# Fitting a nanobody to a RelE/ParE family toxin

An arginine projects from a helix of the target, a bacterial RelE/ParE family toxin of a type II toxin-antitoxin system, and meets the CDR1 and CDR3 loops of a 122-residue nanobody. Every structure and outcome here reflects a computed view of the interface, not a laboratory measurement.

Target sequence: MKRVFKTRHFSRWARKSGLPDRALCHAIEEIEAGLIDADLGGGVVKKRVALPGRGKSGGARTLIATNYGNRWIFVFGFAKNVRANVSSRELEALQKLAEDLLRLNEAELQASTAQGSLEEMCHERSDI

Starting nanobody: DVQLVESGGGLVQAGGSLRLSCAASGFTFSDYFMYWGRQAPGKGREWVSGIFRPGSLMAYASSVKGRFTISRDNAKNTLYLQMNNLKPEDTALYYCARVDVDSDGEPDYEYWGQGTQVTVSS

In silico complex, binder last:
């Protein structure tokens, strides 16, 4: 069973960007179907996410920490009109963060969620 | 002209703490990803910790995770590194860096300070 999260940083950015959870959840489904924009290594993938009522060219760029299985964490986002990419040092930092997030055991994951540093989403409870 | 001036280093016993500061000038500090690196005698530079703008996303090298905390004060143009539970292997010259992102696909350019020495005695 896959679990999907956002970091606190990403949650704030997504709210300001008008990027709803449903669009993020759909992006994960697309990645599982093989539709990714880039695998940047170190557990970090890049995925475009369309904004409601806009095409792909008007969407957001998201970076996701993942093992391609049971754990998916949105960690960073940016709009194409703000910047073209992340720097090599920014990517190195995100890869270290991804390593840490993907290694969290269940107790640590629950603690992170309770503290609000992670927010779980795309769970079966979203329709219950 | 870009200037980064580190301070707060010194001699400390193992298990002790230090807080490093990096005073930035000559650029809009809040616009940049910033990081701390270190260089031990006879070794290459090691990335220690980085912090994104505005300051709510941070990452750490495995060797310092849980002991070091990076932060920034964008109003004071200052980057910080709180170092707790210091170990002799943390002995190094610590420097802060600003990274420029080039949208044309050219290599990133980095600005470094001169560094501040941290020495951890056993």
């Amino acid at each position: 069973m896959k679990r999907v999260f956002k970091t606190r940083h990403f949650s704030r950015w997504a709210r300001k960007s008008g990027l709803p959870d449903r669009a993020l959840c759909h992006a994960i489904e697309e990645i599982e179907a093989g539709l990714i924009d880039a695998d940047l290594g170190g557990g970090v993938v890049k995925k475009r996410v369309a904004l409601p009522g806009r095409g792909k060219s008007g969407g957001a760029r998201t970076l996701i920490a993942t093992n391609y299985g049971n754990r998916w964490i949105f960690v960073f986002g940016f709009a194409k009109n703000v910047r073209a990419n992340v720097s090599s040092r920014e990517l190195e930092a995100l890869q270290k963060l991804a390593e840490d997030l993907l290694r969290l055991n269940e107790a640590e994951l629950q603690a992170s969620t309770a503290q609000g540093s992670l927010e779980e989403m795309c769970h079966e409870r979203s329709d219950i | 002209d870009v200037q980064l001036v580190e301070s707060g280093g010194g001699l400390v016993q193992a298990g002790g703490s230090l807080r490093l500061s990096c005073a930035a000038s000559g650029f809009t500090f809040s616009d940049y990803f910033m990081y701390w690196g270190r260089q031990a005698p006879g070794k290459g530079r090691e990335w220690v910790s980085g912090i994104f703008r505005p300051g709510s996303l941070m990452a750490y090298a495995s060797s310092v995770k849980g002991r070091f905390t990076i932060s920034r004060d964008n109003a004071k143009n200052t980057l910080y590194l709180q170092m707790n539970n210091l170990k002799p292997e943390d002995t190094a010259l610590y420097y802060c860096a600003r990274v420029d992102v080039d949208s044309d696909g050219e290599p990133d350019y980095e600005y470094w300070g001169q560094g501040t020495q941290v020495t951890v005695s056993s």

Numbering runs sequentially along each chain and follows no antibody scheme. All substitutions are in the nanobody, and each variant is compared with the parent sequence, the best design up to that point.

## The helix face and its neighboring pocket

Problem: Phe33 in CDR1 rests on target Arg89, Glu90 and Ala93, while Glu110 in CDR3 forms a salt bridge with Arg89. Can I order Phe33→Tyr/Glu110→Asp and expect to keep binding?

Solution: No, predicted binding drops sharply, and the nanobody has no reliable placement. The added hydroxyl may crowd the helix, or the shorter acid may fall short of Arg89; this variant cannot separate the two.

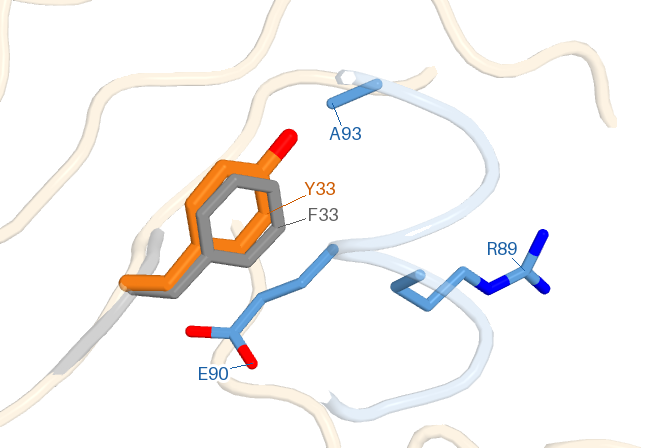
Phe33→Tyr is overlaid on the parent pose, with the old side chain gray, the new one orange, and target Arg89, Glu90 and Ala93 blue. Here and below, any dashes link polar atoms that lie close in one sampled model; a bond that most other predictions lack is treated as absent in the text.

Problem: Leu57 in CDR2 lies against target His9 and Leu97. How does Leu57→Tyr change predicted affinity?

Solution: It probably lowers it greatly. No convincing complex emerges, perhaps because a long, rigid ring overfills a space that accommodates leucine.

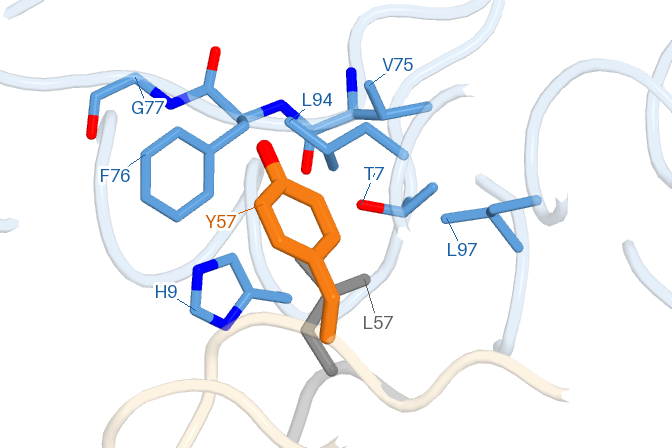
Leu57→Tyr is overlaid on the parent pose near target His9, Phe76, Leu94 and Leu97.

Problem: Leu57 touches target His9 and Leu97, while Asp108 in CDR3 meets target Ser87 and hydrogen-bonds to Ser88. In which direction does Leu57→Asp/Asp108→Ile push modelled binding?

Solution: Steeply downward in the prediction, leaving the pose uncertain. Putting a charge against a hydrophobic surface could be costly, as could removing the side chain that accepts hydrogen bonds from Ser88.

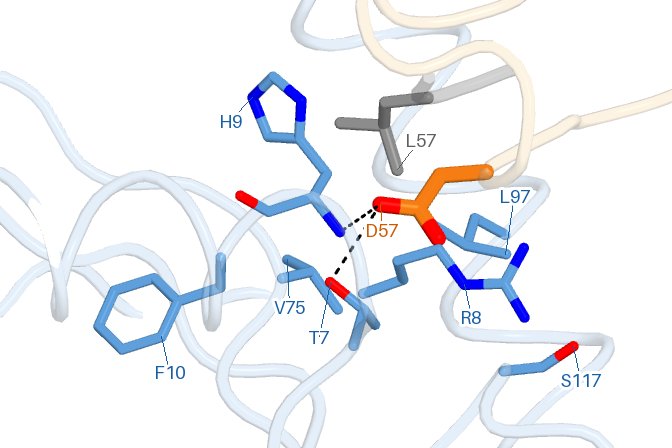
Leu57→Asp appears with target His9, Val75 and Leu97.

Problem: Val99 in CDR3 leans on target Arg89. Can I order Val99→Ser without a predicted loss of binding?

Solution: Yes, binding is expected to hold steady, and the parent sequence stays unchanged. Serine keeps the Arg89 contact and adds a hydrogen bond to target Ser87, which may offset the smaller hydrophobic surface.

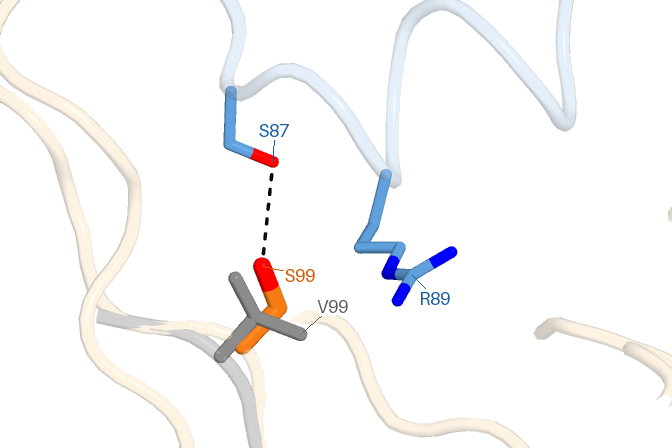
Val99→Ser is shown beside target Ser87 and Arg89.

Problem: Phe33 covers target Arg89, Glu90 and Ala93, and Val101 in CDR3 touches target Ser87. What does Phe33→Pro/Val101→Tyr do to computed affinity?

Solution: It is predicted to lower it severely, with no dependable pose. Proline removes an aromatic surface and may distort the backbone, while tyrosine may be too bulky. Either could be responsible.

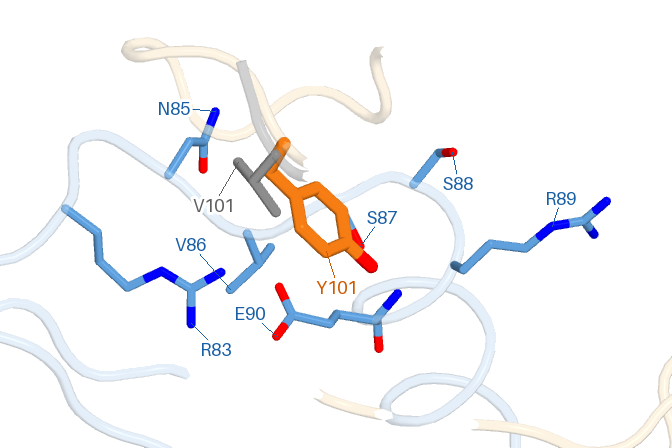
Val101→Tyr is overlaid on the parent pose near target Arg83, Asn85 and Ser87.

Problem: Phe52 in CDR2 nestles among target Phe76, Glu90, Ala93 and Leu94. Which way does Phe52→Leu push predicted binding?

Solution: Far downward, and the modelled complex is no longer trustworthy. Leucine is also hydrophobic, so this pocket seems to need the size or flat shape of the ring.

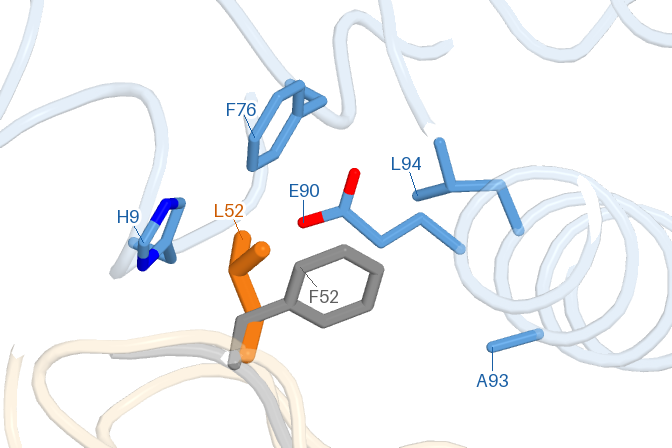
Phe52→Leu is overlaid on the parent pose among target Phe76, Glu90, Ala93 and Leu94.

## Around target Arg89

Problem: Glu110 lies against target Arg89 and pairs with its charge. Can I order Glu110→Gln and expect binding to hold?

Solution: No, predicted binding falls a long way, and no clear docking arrangement remains. Glutamine is nearly the same size as glutamate but neutral, which points to the salt bridge as the likely loss.

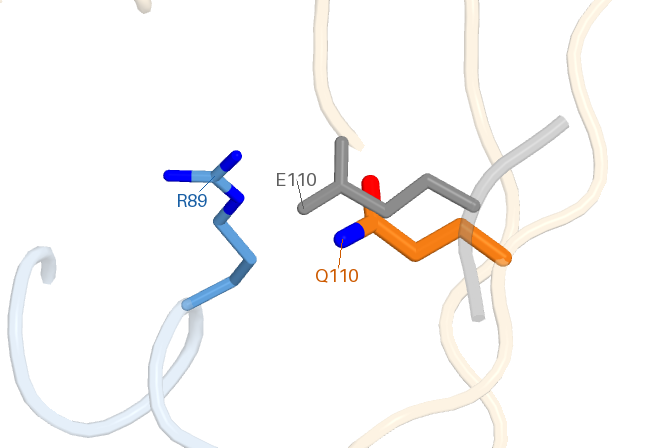
Glu110→Gln is shown with target Arg89.

Problem: Tyr35 in CDR1 also flanks target Arg89. How does Tyr35→His change modelled affinity?

Solution: The prediction is lower affinity. Histidine still touches Arg89, so the contacts alone do not explain the decline. Its smaller ring may offer a poorer face to the positively charged side chain.

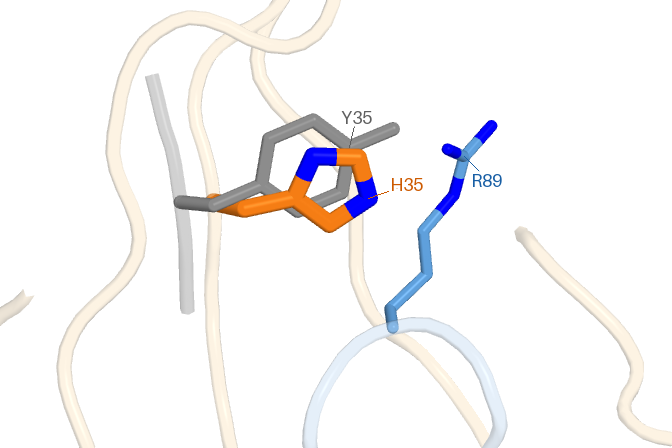
Tyr35→His appears next to target Arg89.

## Target His9 and the surface facing CDR2

Problem: Ser56 in CDR2 makes a hydrogen bond to target His9. In which direction does Ser56→Asp push computed binding?

Solution: Strongly upward in the prediction, and this variant becomes the parent sequence. Aspartate keeps the hydrogen bond, settles against His9 and forms a salt bridge with target Arg12. The gain probably comes from pairing with a nearby positive charge while preserving the existing interaction.

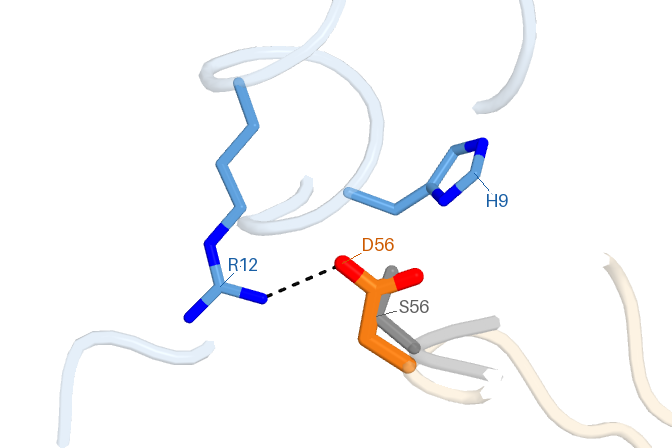
Ser56→Asp is shown with target His9 and Arg12.

Problem: Asp56 now engages target His9 and Arg12, while Val99 touches target Arg89. Can I order Asp56→Arg/Val99→Ser without expecting to lose binding?

Solution: No, a large drop is predicted, with no credible pose. Repulsion between the new arginine and target Arg12 is a plausible cause, since Val99→Ser alone makes little difference in the starting design.

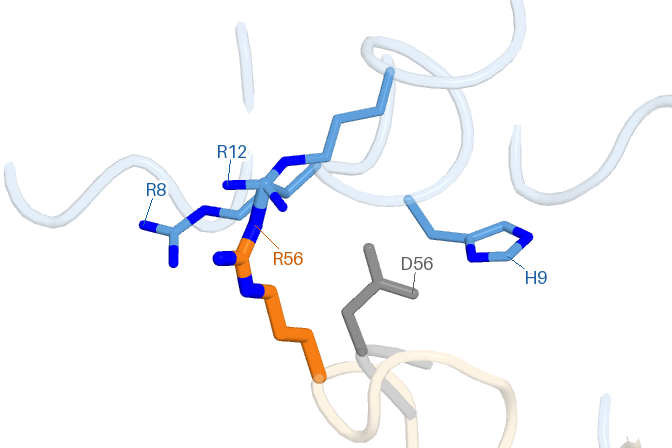
Asp56→Arg appears near target Arg8, His9 and Arg12.

Problem: Phe52 contacts target Phe76, Glu90, Ala93 and Leu94, and Val101 now reaches target Arg83 as well as Ser87. How does Phe52→Ile/Val101→His change predicted affinity?

Solution: It probably lowers it greatly, and the complex cannot be modelled with confidence. Losing the phenyl ring would be consistent with the Phe52→Leu result, although histidine may contribute too.

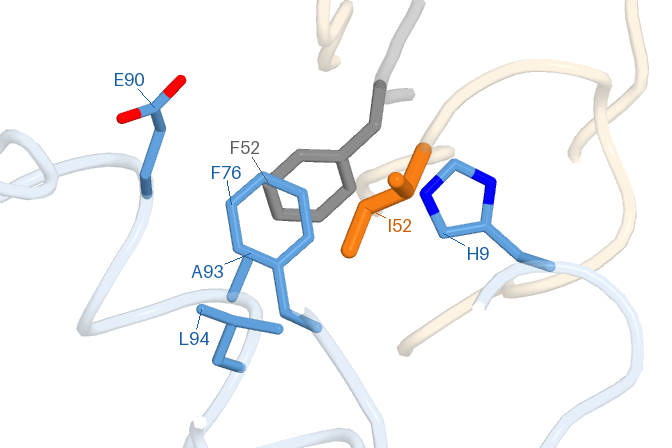
Phe52→Ile is shown among target Phe76, Glu90, Ala93 and Leu94.

Problem: Leu57 sits against target His9 and Leu97, and Val99 against target Arg89. Which way does Leu57→Ile/Val99→Asp move modelled binding?

Solution: Sharply downward, by prediction. Isoleucine keeps His9 but trades Leu97 for target Phe76. Aspartate touches Arg89 and hydrogen-bonds to target Ser87, yet lies near the negative charge of target Glu90.

Elsewhere, binder Arg53 approaches the similarly charged target Arg83, and binder Val101 loses contact with that residue. Binder Asp108 lets go of Ser87 and the backbone of target Ser88. Repulsion and altered packing may both matter, but neither substitution is tested alone.

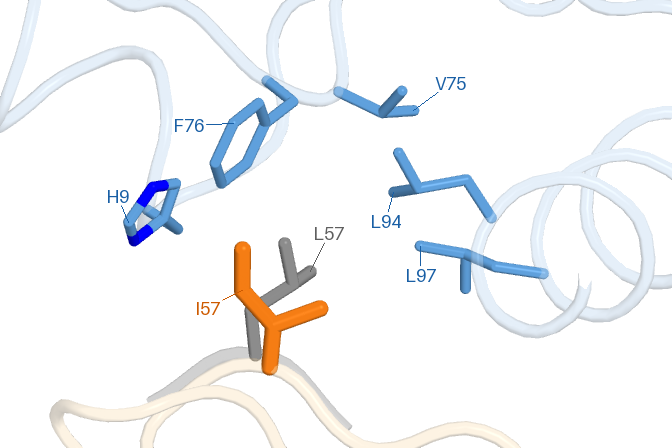
Leu57→Ile appears with target His9, Phe76 and Leu97.

Problem: Asp56 hydrogen-bonds to target His9 and pairs with target Arg12. Can I order Asp56→Thr and expect to retain binding?

Solution: No, computed binding falls steeply. Threonine preserves the hydrogen bond but loses the salt bridge and the close fit against His9. Together with serine and arginine at this position, it suggests a preference for negative charge.

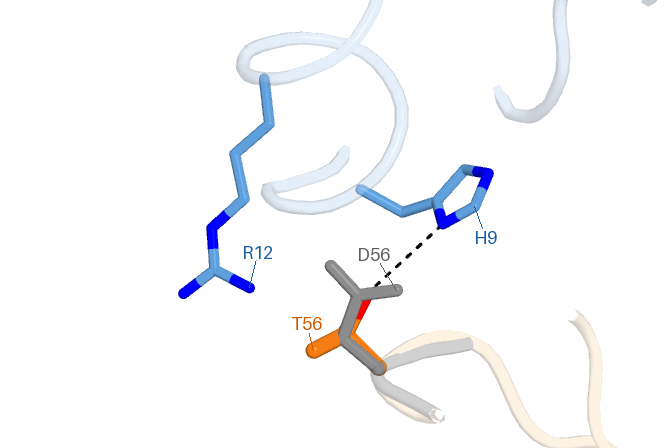
Asp56→Thr is shown beside target His9 and Arg12.

## The target's Arg83 loop and adjoining helix

Problem: Val101 rests on target Arg83 and Ser87. How does Val101→Gln change computed affinity?

Solution: Predicted affinity stays about the same, and the parent sequence keeps valine. Glutamine touches and hydrogen-bonds to Arg83 while giving up Ser87, apparently an even exchange.

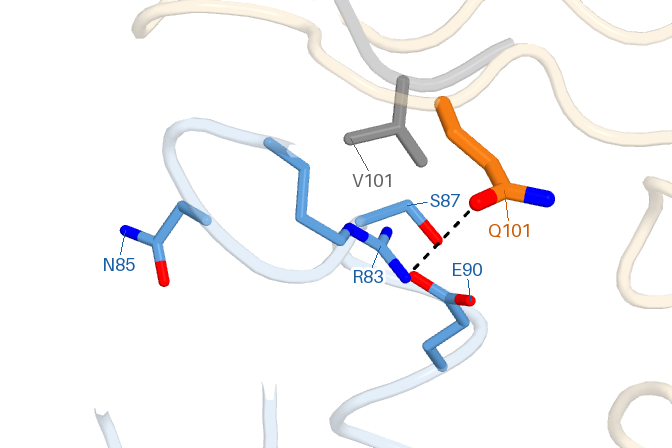
Val101→Gln appears near target Arg83, Asn85 and Ser87.

Problem: Ala59 in CDR2 meets target Ala93. In which direction does Ala59→Ile push predicted binding?

Solution: Far downward, with no well-defined complex predicted. Contact between alanines implies a close approach of the chains, probably too close for a larger, branched side chain.

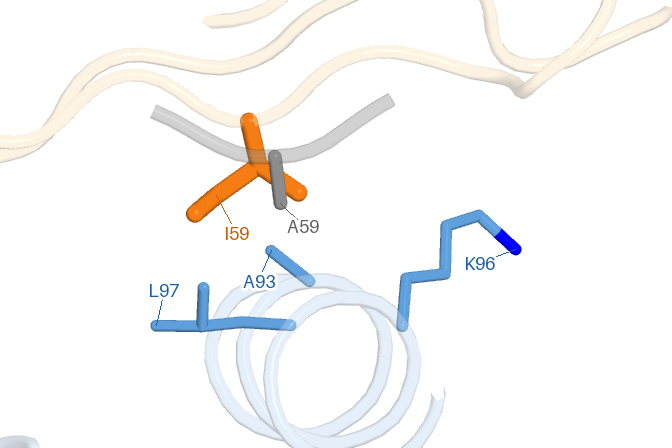
Ala59→Ile is shown with target Ala93, Lys96 and Leu97.

Problem: In the parent sequence, Tyr35 touches and hydrogen-bonds to target Arg89, while Phe52 sits among target Phe76, Glu90, Ala93 and Leu94. Can I order Tyr35→Glu/Phe52→Gln without a predicted cost to binding?

Solution: No, binding is expected to drop heavily, and the pose becomes unreliable. Glutamate could in principle pair with Arg89, but losing both aromatic surfaces probably outweighs any such benefit. Their separate shares are unknown.

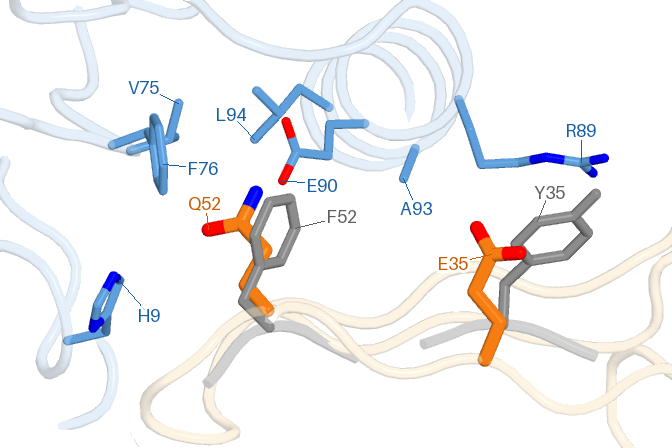
Tyr35→Glu/Phe52→Gln appears with target Phe76, Arg89, Glu90, Ala93 and Leu94.

Problem: Arg53 in CDR2 only grazes target His9, and Val99 lies against target Arg89. How does Arg53→Pro/Val99→Ser change modelled affinity?

Solution: It is predicted to raise it, and both substitutions enter the parent sequence. Proline likewise just brushes His9, serine keeps Arg89 and hydrogen-bonds to target Ser87, and binder Val101 loses its contact with target Arg83.

These contacts do not clearly explain the gain, since Val99→Ser makes the same bond in the starting design to little effect. Proline might stiffen CDR2 or remove an unfavorable positive charge, but it is never tested alone, so the credit belongs to the pair.

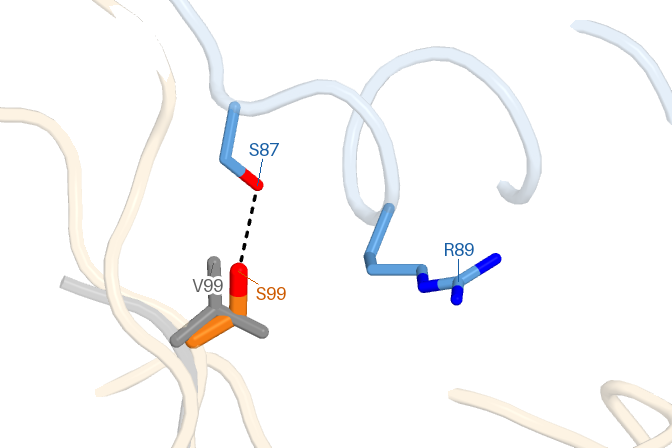
Val99→Ser is shown with target Ser87 and Arg89.

## The whole interface

The best design overall carries Arg53→Pro/Ser56→Asp/Val99→Ser. Its interface is confidently modelled, and its predicted binding is far better than that of the starting nanobody.

Final nanobody: DVQLVESGGGLVQAGGSLRLSCAASGFTFSDYFMYWGRQAPGKGREWVSGIFPPGDLMAYASSVKGRFTISRDNAKNTLYLQMNNLKPEDTALYYCARSDVDSDGEPDYEYWGQGTQVTVSS

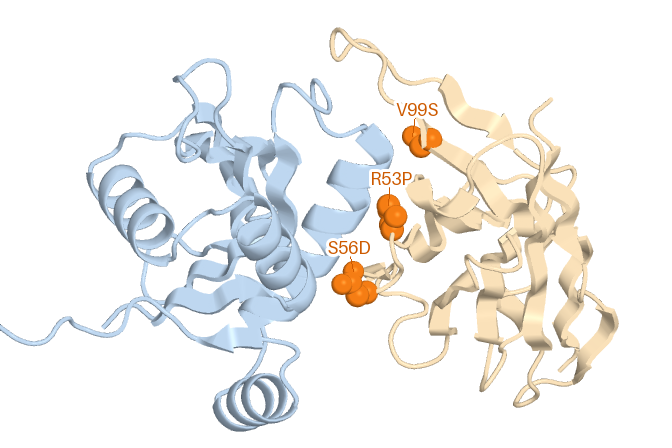
The whole final complex shows the target in pale blue and the nanobody in pale orange, with the side chains changed by Arg53→Pro/Ser56→Asp/Val99→Ser as orange spheres.

The predictions favor a closely fitted hydrophobic center with acidic side chains facing the target's arginines. On the binder, that means an aromatic Phe52 in the pocket beside target Phe76 and Leu94, leucine at position 57, and a small Ala59 against the helix. Binder Asp56 pairs with target Arg12, while binder Glu110 pairs with target Arg89, which the binder's Tyr35 and Phe33 rings also flank.

Binder Asp108 retains a hydrogen bond to target Ser88, although, like Phe33, it is changed only in combination. Framework Trp47 lies on the target helix and framework Lys65 pairs with target Asp100, but neither is tested. The binder has some freedom at position 99, which accepts valine or serine, and at 101, which accepts valine or glutamine. Proline at 53 is favored alongside Ser99.

The predictions argue against neutralizing the acids at binder positions 56 and 110, replacing the rings at 35 and 52 with smaller side chains, or adding bulk at 57 and 59. More tentatively, they also discourage an acid at 57 or 99, where it would face a hydrophobic surface or approach target Glu90.